# Substitutions in a nanobody against a Hoeflea DUF2442 protein

The target is a DUF2442 domain-containing protein from Hoeflea.

Target sequence: MTDSFPLVDVISARPREGQVLSLTFSTGEIGEISLAKMIETGGPMVEPLRDPAVFAQVFVELGAPAWPHGFDLDAIALYIDMRDRGLLRKPAA

Starting nanobody, numbered sequentially along its chain: QVQLVESGGALVQPGGSLRLSCAASGFISRYSLARWYRQAPGKEREWVAGMIVISDSTSYEDSVKGRFTISRDDARNTVYLQMNSLKPEDTAVYYCNVRRSRDYWGQGTQVTVSS

The predicted pose of the binder on its target:
């Protein structure tokens, strides 16, 4: 029995100005999320993201946004947060 | 990079309570999914509870709803499972899991519910 959280992956992650990611999910939904509050809280794994050149190096690894220095985010956690905040839209079919 | 250590497993009587801890060495980002699983002898591992760290959104397997509560303490980088009204069928090794682009697992802690 798997958990009750939706099975979603991030298909694409693109950096935008102001520490924002533009995300496409395997559900076909898209949206933008600011990581500024996460980066503001600090810590060694998020500190490099304050540099826009490092932030821009985001890529998708195993269905999740990741950065070359080893920091990554969970696709399900992103999806649920963005859904609950009304940040997702589904393009017309 | 993330190591997880469960603790708090014990022998308890039916109706008793127990709190399991999952201490993380390393970073748990706010965009993390924390979970508890359990595995009874001769059975497959089953999901018990999950939590989205940033929102404190929780979900539970039906048989534990109302009895088990997942929570976290950011200062201690620790996830908890509070288990109340324990039953013999809750007997299992309990594993914590933190999911990011890959899964991180602990080694498990034994819970035994027996009179």
């Amino acid at each position: 029995m798997t958990d009750s959280f939706p099975l979603v992956d991030v298909i694409s992650a693109r950096p935008r100005e102001g520490q924002v990611l533009s995300l496409t999910f395997s559900t076909g939904e898209i949206g933008e999320i600011s990581l500024a509050k996460m980066i503001e809280t600090g810590g060694p794994m998020v500190e490099p993201l304050r540099d826009p050149a490092v932030f821009a190096q985001v890529f998708v690894e195993l269905g999740a946004p990741a950065w070359p220095h080893g920091f990554d985010l969970d696709a399900i956690a992103l999806y649920i947060d963005m859904r609950d905040r009304g940040l997702l839209r589904k393009p017309a079919a | 990079q993330v190591q997880l250590v469960e603790s708090g497993g014990a022998l308890v009587q039916p109706g008793g309570s127990l709190r399991l801890s999952c201490a993380a060495s390393g970073f748990i980002s706010r965009y993390s999914l924390a979970r508890w699983y359990r595995q009874a002898p001769g059975k497959e591992r089953e999901w018990v509870a999950g939590m989205i760290v940033i929102s404190d959104s929780t979900s539970y397997e039906d048989s534990v709803k109302g009895r088990f509560t997942i929570s976290r303490d950011d200062a201690r980088n620790t996830v908890y499972l509070q288990m109340n009204s324990l039953k013999p069928e809750d007997t299992a090794v309990y594993y914590c899991n933190v999911r990011r682009s890959r899964d991180y697992w602990g080694q498990g802690t034994q819970v035994t519910v027996s009179s």

All structures and binding effects here are computed rather than measured, so they may be mistaken.

Trial 1. L33E replaces a CDR1 leucine that rests against target F5 and I76, and S57T replaces a CDR2 serine that grazes target F5. Compared with the starting design, the pair is predicted to reduce affinity. The variant has no reliable modelled pose, so its contacts are unknown. A charged glutamate is probably a poor partner for two hydrophobic side chains, although S57T may contribute. The starting design remains the running best.

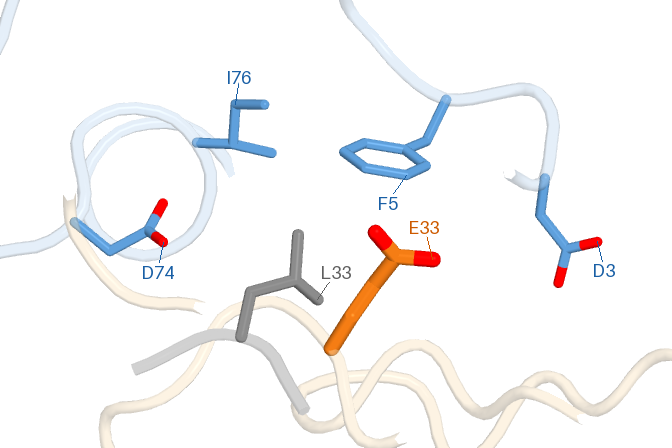
L33E is shown near target F5 and I76, with the old side chain in gray, the new one in orange and target residues in blue. Each close-up shows one of several predicted models, with close polar atoms joined by dashes; a bond that most other predictions lack is treated as absent in the text.

Trial 2. Y31N and S32K change neighbours in CDR1. Binder Y31 lies against target I33, M38, L73, A77, L78 and D81, with a hydrogen bond to D81 and a backbone-to-backbone one to D74. Binder S32 only brushes target D74 and A77. In the prediction, these substitutions severely impair binding, and no dependable pose emerges. Asparagine is likely too small and polar to replace an aromatic ring in such hydrophobic surroundings, but its effect cannot be separated from the lysine's.

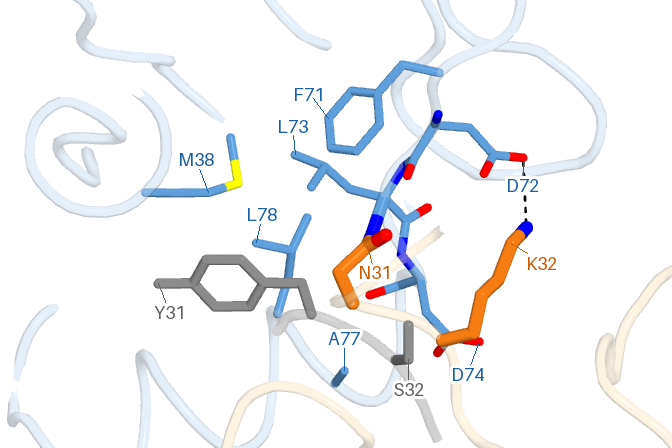
Y31N and S32K are shown with target residues including M38, L73, D74 and A77.

Trial 3. A34L alters a CDR1 residue with no steady target contact, while R100T replaces a CDR3 arginine that leans on target D72 and forms a salt bridge with it. Against the target, this form is predicted to perform better than the running best. Binder T100 still touches D72, now with a hydrogen bond, and binder L34 gains no lasting contact. A short side chain may suit position 100, or the leucine may help indirectly by supporting CDR1. Both substitutions are carried forward.

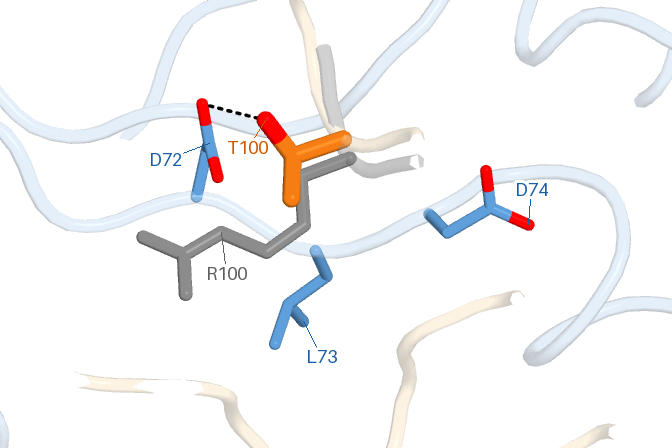
R100T is shown beside target D72, L73 and D74.

Trial 4. Y31N returns, this time with T100A. Binder Y31 has its earlier contacts plus target L35, and binder T100 hydrogen-bonds to target D72. The combination makes for a far worse predicted binder, which cannot be placed on the target with confidence. Alanine has no hydroxyl to offer D72, but the substitution shared with trial 2 makes loss of the tyrosine the stronger suspect.

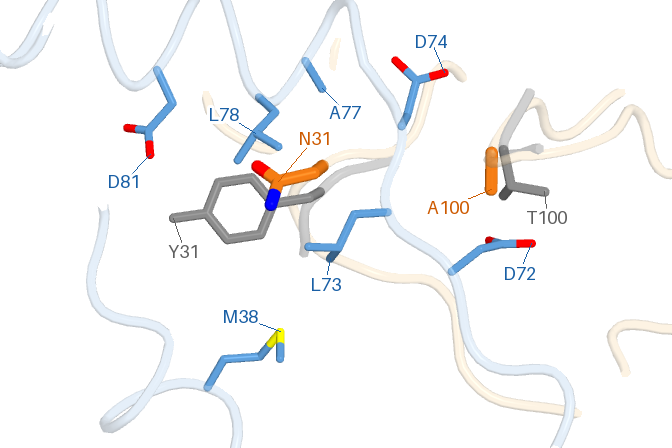
Y31N and T100A are shown with target residues including M38, D72, L73 and D81.

Trial 5. L33I changes the CDR1 leucine beside target F5 and I76, and R99I removes a CDR3 arginine that forms a salt bridge with target D74. Honestly, the modelled mutant looks like a large step backward, with no trustworthy pose. Isoleucine cannot replace the charge pair at position 99, and its branch near the backbone may fit position 33 less well than leucine. Either could be responsible.

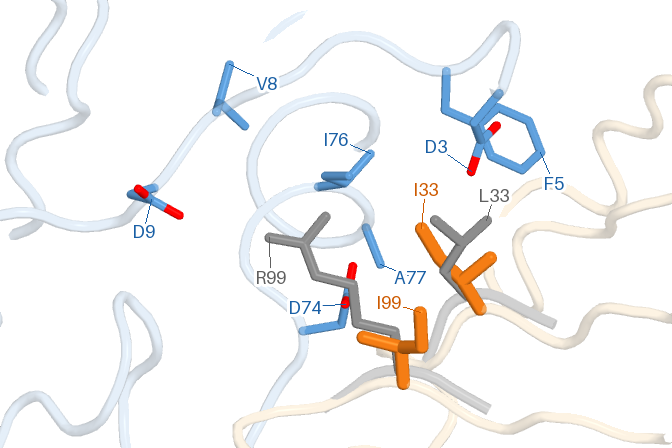
L33I and R99I are shown with target residues including F5, D74 and I76.

Trial 6. S29L enlarges a CDR1 serine that touches target F71, and I52F enlarges a CDR2 isoleucine nestled among target F5, A77 and I80. Compared with the running best, the pair is predicted to reduce affinity sharply, and the complex is too uncertain to read. Phenylalanine may overfill the space around position 52, since a hydrophobic site still demands a matching shape. The leucine could also be disruptive.

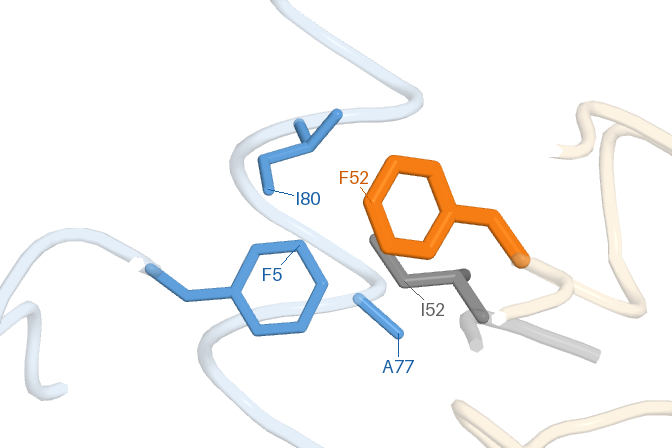
I52F is shown among target F5, A77 and I80.

Trial 7. I54R replaces a CDR2 isoleucine that sits against target D81. By the prediction, it probably impairs binding. Binder R54 keeps that contact and adds a salt bridge to D81, but it also approaches the positive charge of target R85. Meanwhile, binder Y31 loses its hydrogen bond to D81 and its packing with target A77, and framework W47 loses contact with target S4. The repulsion and these losses seem to outweigh the new salt bridge, so judge an added charge by its whole neighbourhood.

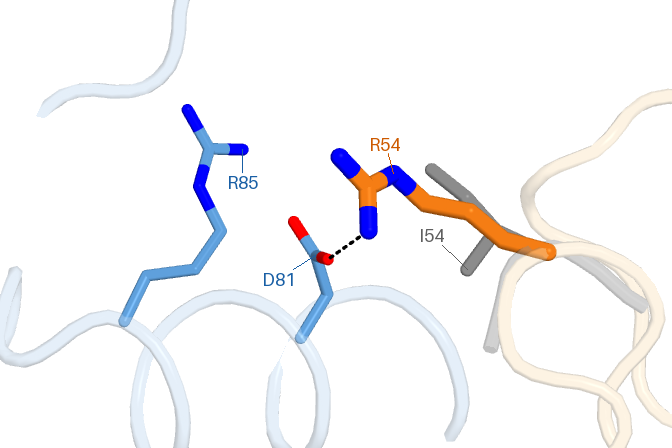
I54R is shown with target D81 and R85.

Trial 8. S29T adds a methyl group to the serine beside target F71, and Y31H replaces the tyrosine lying among target M38, L73, L78 and their neighbours. These CDR1 substitutions are expected to make for a much worse binder. No convincing pose results. Histidine keeps a ring, but it is smaller and more polar than tyrosine and may cover the patch poorly. The threonine may add its own cost.

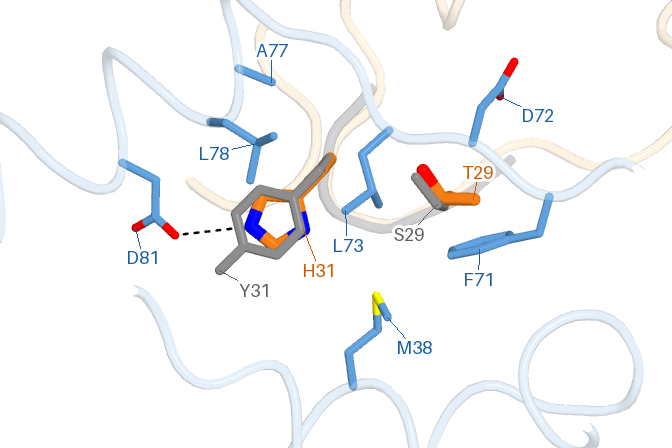
Y31H and S29T are shown with target residues including M38, F71, L73 and D81.

Trial 9. Y31K puts lysine in place of the same well-packed CDR1 tyrosine, while R99Y replaces the CDR3 arginine paired with target D74. In the prediction, this mutant looks like a major step backward, and its placement is unresolved. Plausibly it pays twice, bringing a charge to a hydrophobic patch while taking one away from an acidic partner.

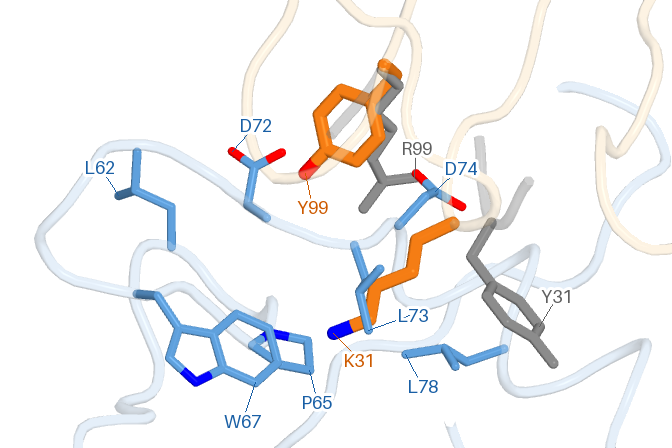
Y31K and R99Y are shown near target L73, D74 and L78, with the variant laid onto the earlier design's pose.

Trial 10. S29R and Y31R put arginines where CDR1 meets target F71 and the patch around target L73, respectively. Compared with the running best, they are predicted to reduce affinity greatly, again without a reliable pose. Long, charged side chains probably suit this nonpolar surface badly. Replacing binder Y31 has now repeatedly accompanied a large predicted loss, although always alongside another substitution.

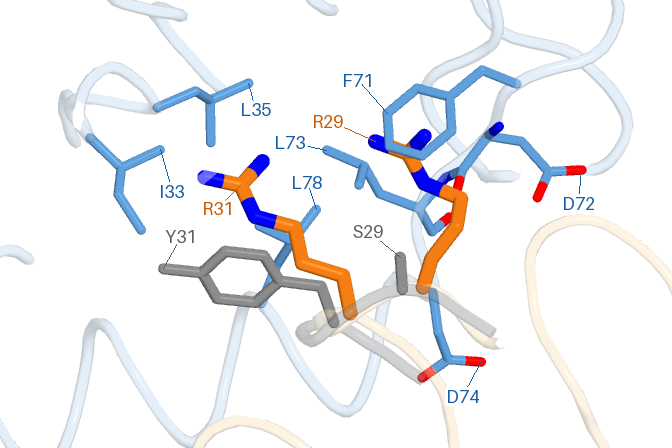
Y31R and S29R are shown near target I33, L35, F71 and L73, with the variant superimposed on the earlier design's pose.

Trial 11. L33Y, on its own, replaces the CDR1 leucine that contacts target F5 and I76. It probably makes little difference to binding, as modelled. Binder Y33 keeps both contacts and also reaches target D3. The position appears to have room for an aromatic ring that preserves the hydrophobic packing, but touching more of the target brings no evident gain. The running best keeps its leucine.

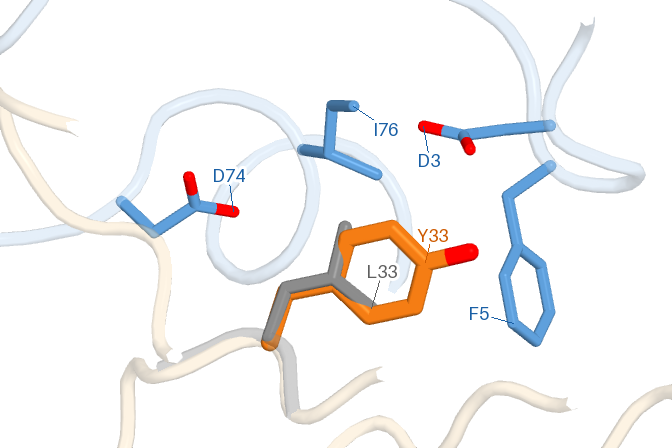
L33Y is shown with target D3, F5, D74 and I76.

Trial 12. S59G removes a CDR2 serine that hydrogen-bonds to target S4 and touches F5, and T100G removes the CDR3 threonine that hydrogen-bonds to target D72. The prediction is that the pair improves binding. Binder G59 merely skims target F5, and binder G100 lightly touches target A64, D72, L73 and D74. These slighter contacts do not explain the gain. Glycine's small size and backbone freedom may let the binder settle more comfortably, but neither substitution can be credited alone. Both enter the running best.

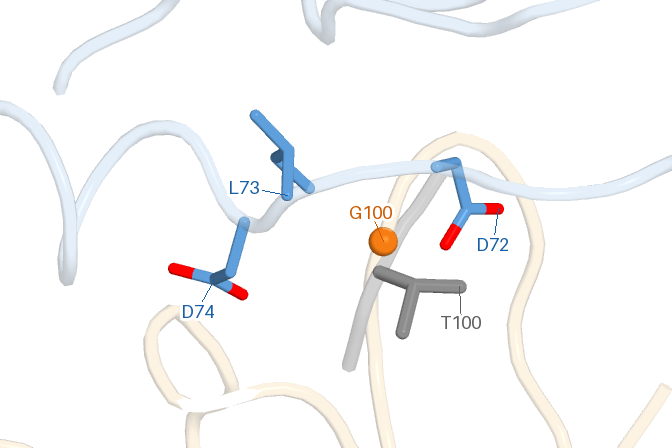
T100G is shown beside target D72, L73 and D74.

Trial 13. G59F and G100K put large side chains on those two glycines, which graze target F5 and the region around target D72. Against the target, this form is computed to perform worse than the running best. Binder F59 meets target S4, F5 and I80, while binder K100 lies along target D72 and L73 and forms a salt bridge with D72. However, binder Y31 loses target M38 and A77, and binder I52 loses target F5. The added bulk may win local contacts by displacing more useful packing.

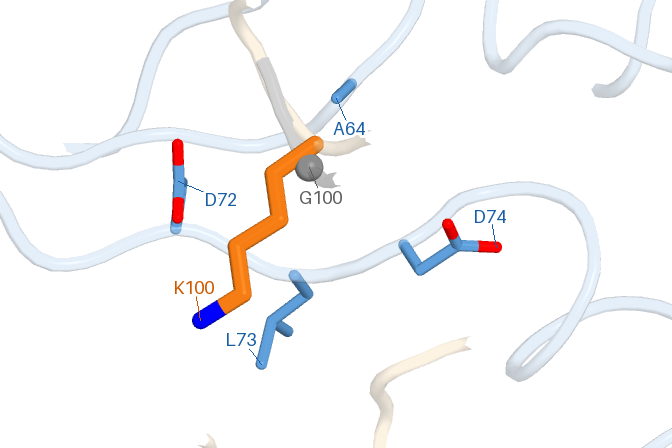
G100K is shown with target A64, D72, L73 and D74.

Trial 14. G50I and I54E both fall in CDR2, where the glycine just reaches target F5 and the isoleucine rests on target D81. Together they make for a far worse predicted binder, with no credible pose. Glutamate would likely be repelled by D81, and isoleucine at position 50 may crowd F5. Read alongside trial 7, this tentatively suggests keeping position 54 uncharged.

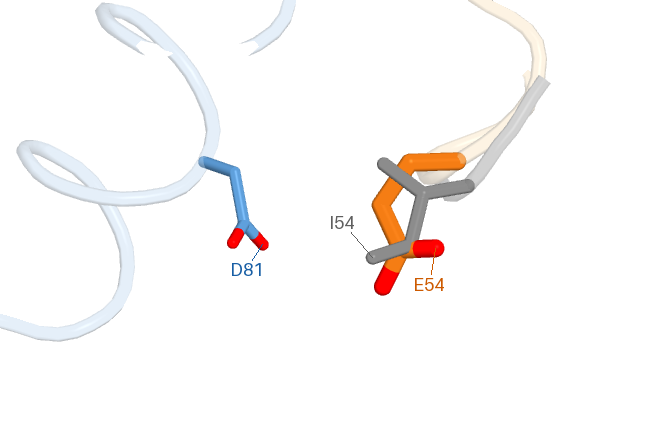
I54E is shown next to target D81.

Trial 15. R99E reverses the charge of a CDR3 arginine that, in the current running best, makes only glancing contact with target D74. Honestly, the modelled mutant looks like a step backward. Binder E99 sits close to target D72 and D74, both also negative. Binder Q1 gains contact with target M45, but binder Y31, W47 and S101 lose their packing with target M38, D3 and E61, respectively. Repulsion is the likely cause, since charges act on one another even without close packing.

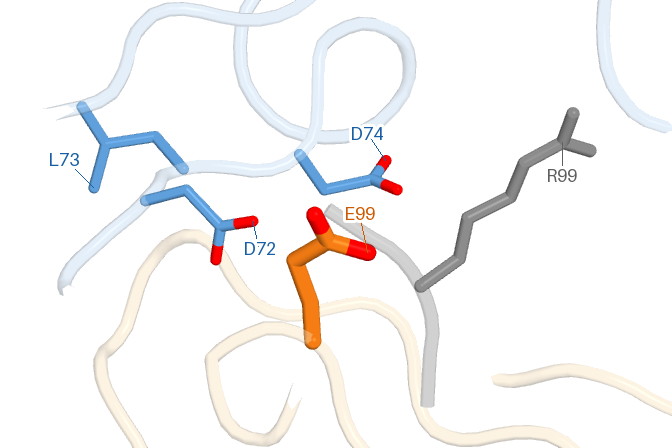
R99E is shown near target D72, L73 and D74.

Trial 16. S29T now appears alone, changing the CDR1 serine that touches target F71. Compared with the running best, it is predicted to reduce affinity. Binder T29 still contacts F71, but nearby binder F27 loses target V46. The extra methyl group may nudge the loop without offering anything in return. This also suggests that Y31H need not account for the whole loss in trial 8.

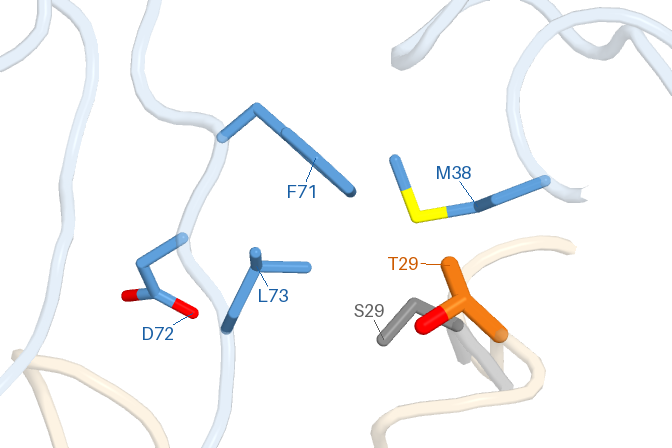
S29T is shown with target M38, F71, D72 and L73.

Trial 17. F27L replaces a CDR1 phenylalanine lying against target M45, V46 and F71, and G59Y replaces the CDR2 glycine at the edge of target F5. According to the prediction, the pair impairs binding badly, leaving no pose firm enough to interpret. Leucine may cover the hydrophobic patch less fully than the ring does. Tyrosine may also be too bulky at position 59, which would agree with trial 13.

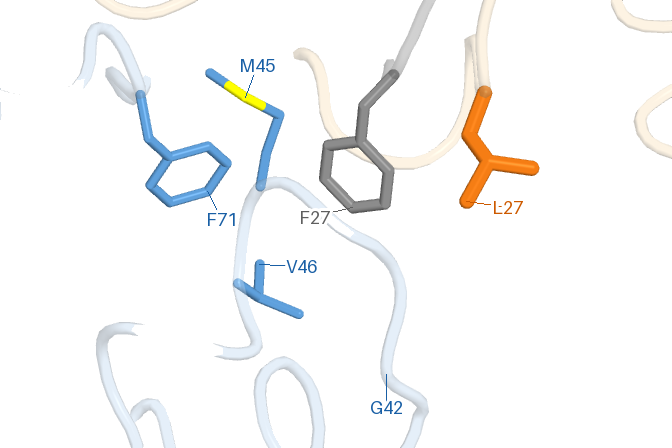
F27L is shown near target G42, M45, V46 and F71, with the variant laid onto the earlier design's pose.

Trial 18. S29V puts valine in place of the CDR1 serine next to target F71. Against the target, this form is predicted to perform far better than the running best, and it is carried forward. The pose shifts, and binder V29 itself has no steady target contact. Binder F27 leaves target M45, V46 and F71 for D72, while binder I28 gains packing against target M38 and F71. The benefit therefore seems indirect, arising from a repositioned CDR1. Valine resembles threonine in shape but has a methyl in place of the hydroxyl, so branching alone cannot explain the gain. The new arrangement may need a residue that is both compact and nonpolar, which would also fit the paired trials with leucine and arginine here.

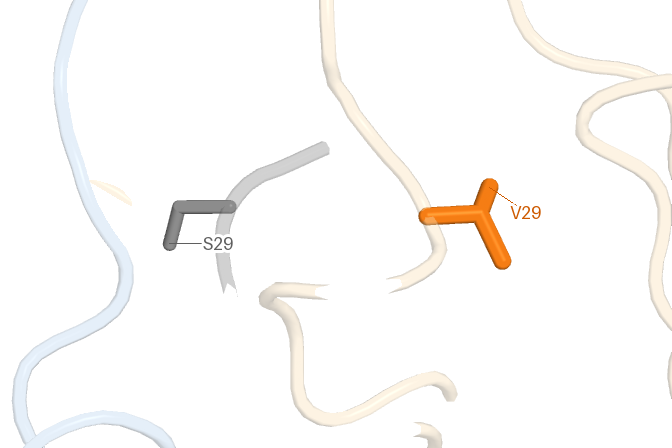
S29V is shown with the old binder laid onto the new pose.

The design from trial 18 is the overall best. It differs from the start by S29V, A34L, S59G and R100G, has a confidently modelled interface, and is predicted to bind far better than the starting nanobody.

Final sequence: QVQLVESGGALVQPGGSLRLSCAASGFIVRYSLLRWYRQAPGKEREWVAGMIVISDSTGYEDSVKGRFTISRDDARNTVYLQMNSLKPEDTAVYYCNVRGSRDYWGQGTQVTVSS

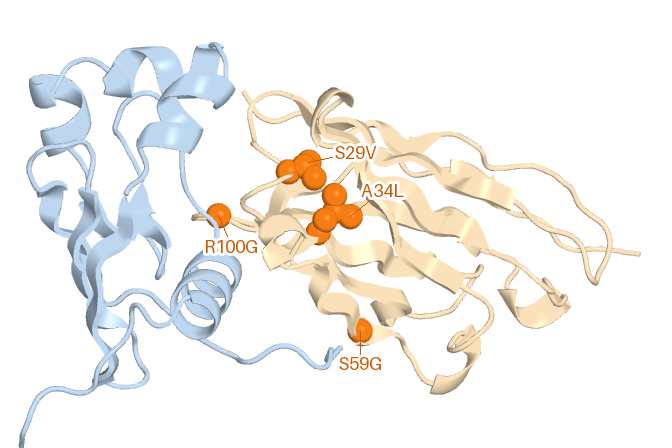
The whole final complex is shown with the target in pale blue, the binder in pale orange and the side chains that differ from the start as orange spheres.

The predictions favor a binder that meets this target's hydrophobic patches with well-fitted nonpolar side chains. In the final pose, binder I28 covers target M38, G42, V46 and F71. Binder L33 and I52 share target F5, with L33 also reaching I76 and I52 reaching A77 and I80. Tyrosine does about as well as leucine at binder position 33 in the earlier pose. Binder Y31 is worth keeping, although its only listed partner in the final pose is target M38 and the evidence comes from paired substitutions before the shift. Against target D81, the predictions prefer isoleucine at binder position 54.

Around that packing, the favored design gives the target's aspartates polar partners. Binder R35 forms a salt bridge with target D3, which framework W47 also touches. Binder S101 and Y104 hydrogen-bond to target D72, with binder F27 packed alongside, and binder L33 makes a backbone hydrogen bond to target D74. The predictions also favor valine at binder position 29 and, as a pair, glycines at 59 and 100, although these residues hardly touch the target. They disfavor negative charge at binder position 99, arginine at 54 and threonine at 29. With less certainty, they also disfavor glutamate at 33 or 54 and extra bulk at 50, 52, 59 or 100, particularly where a new contact comes at the expense of existing hydrophobic packing.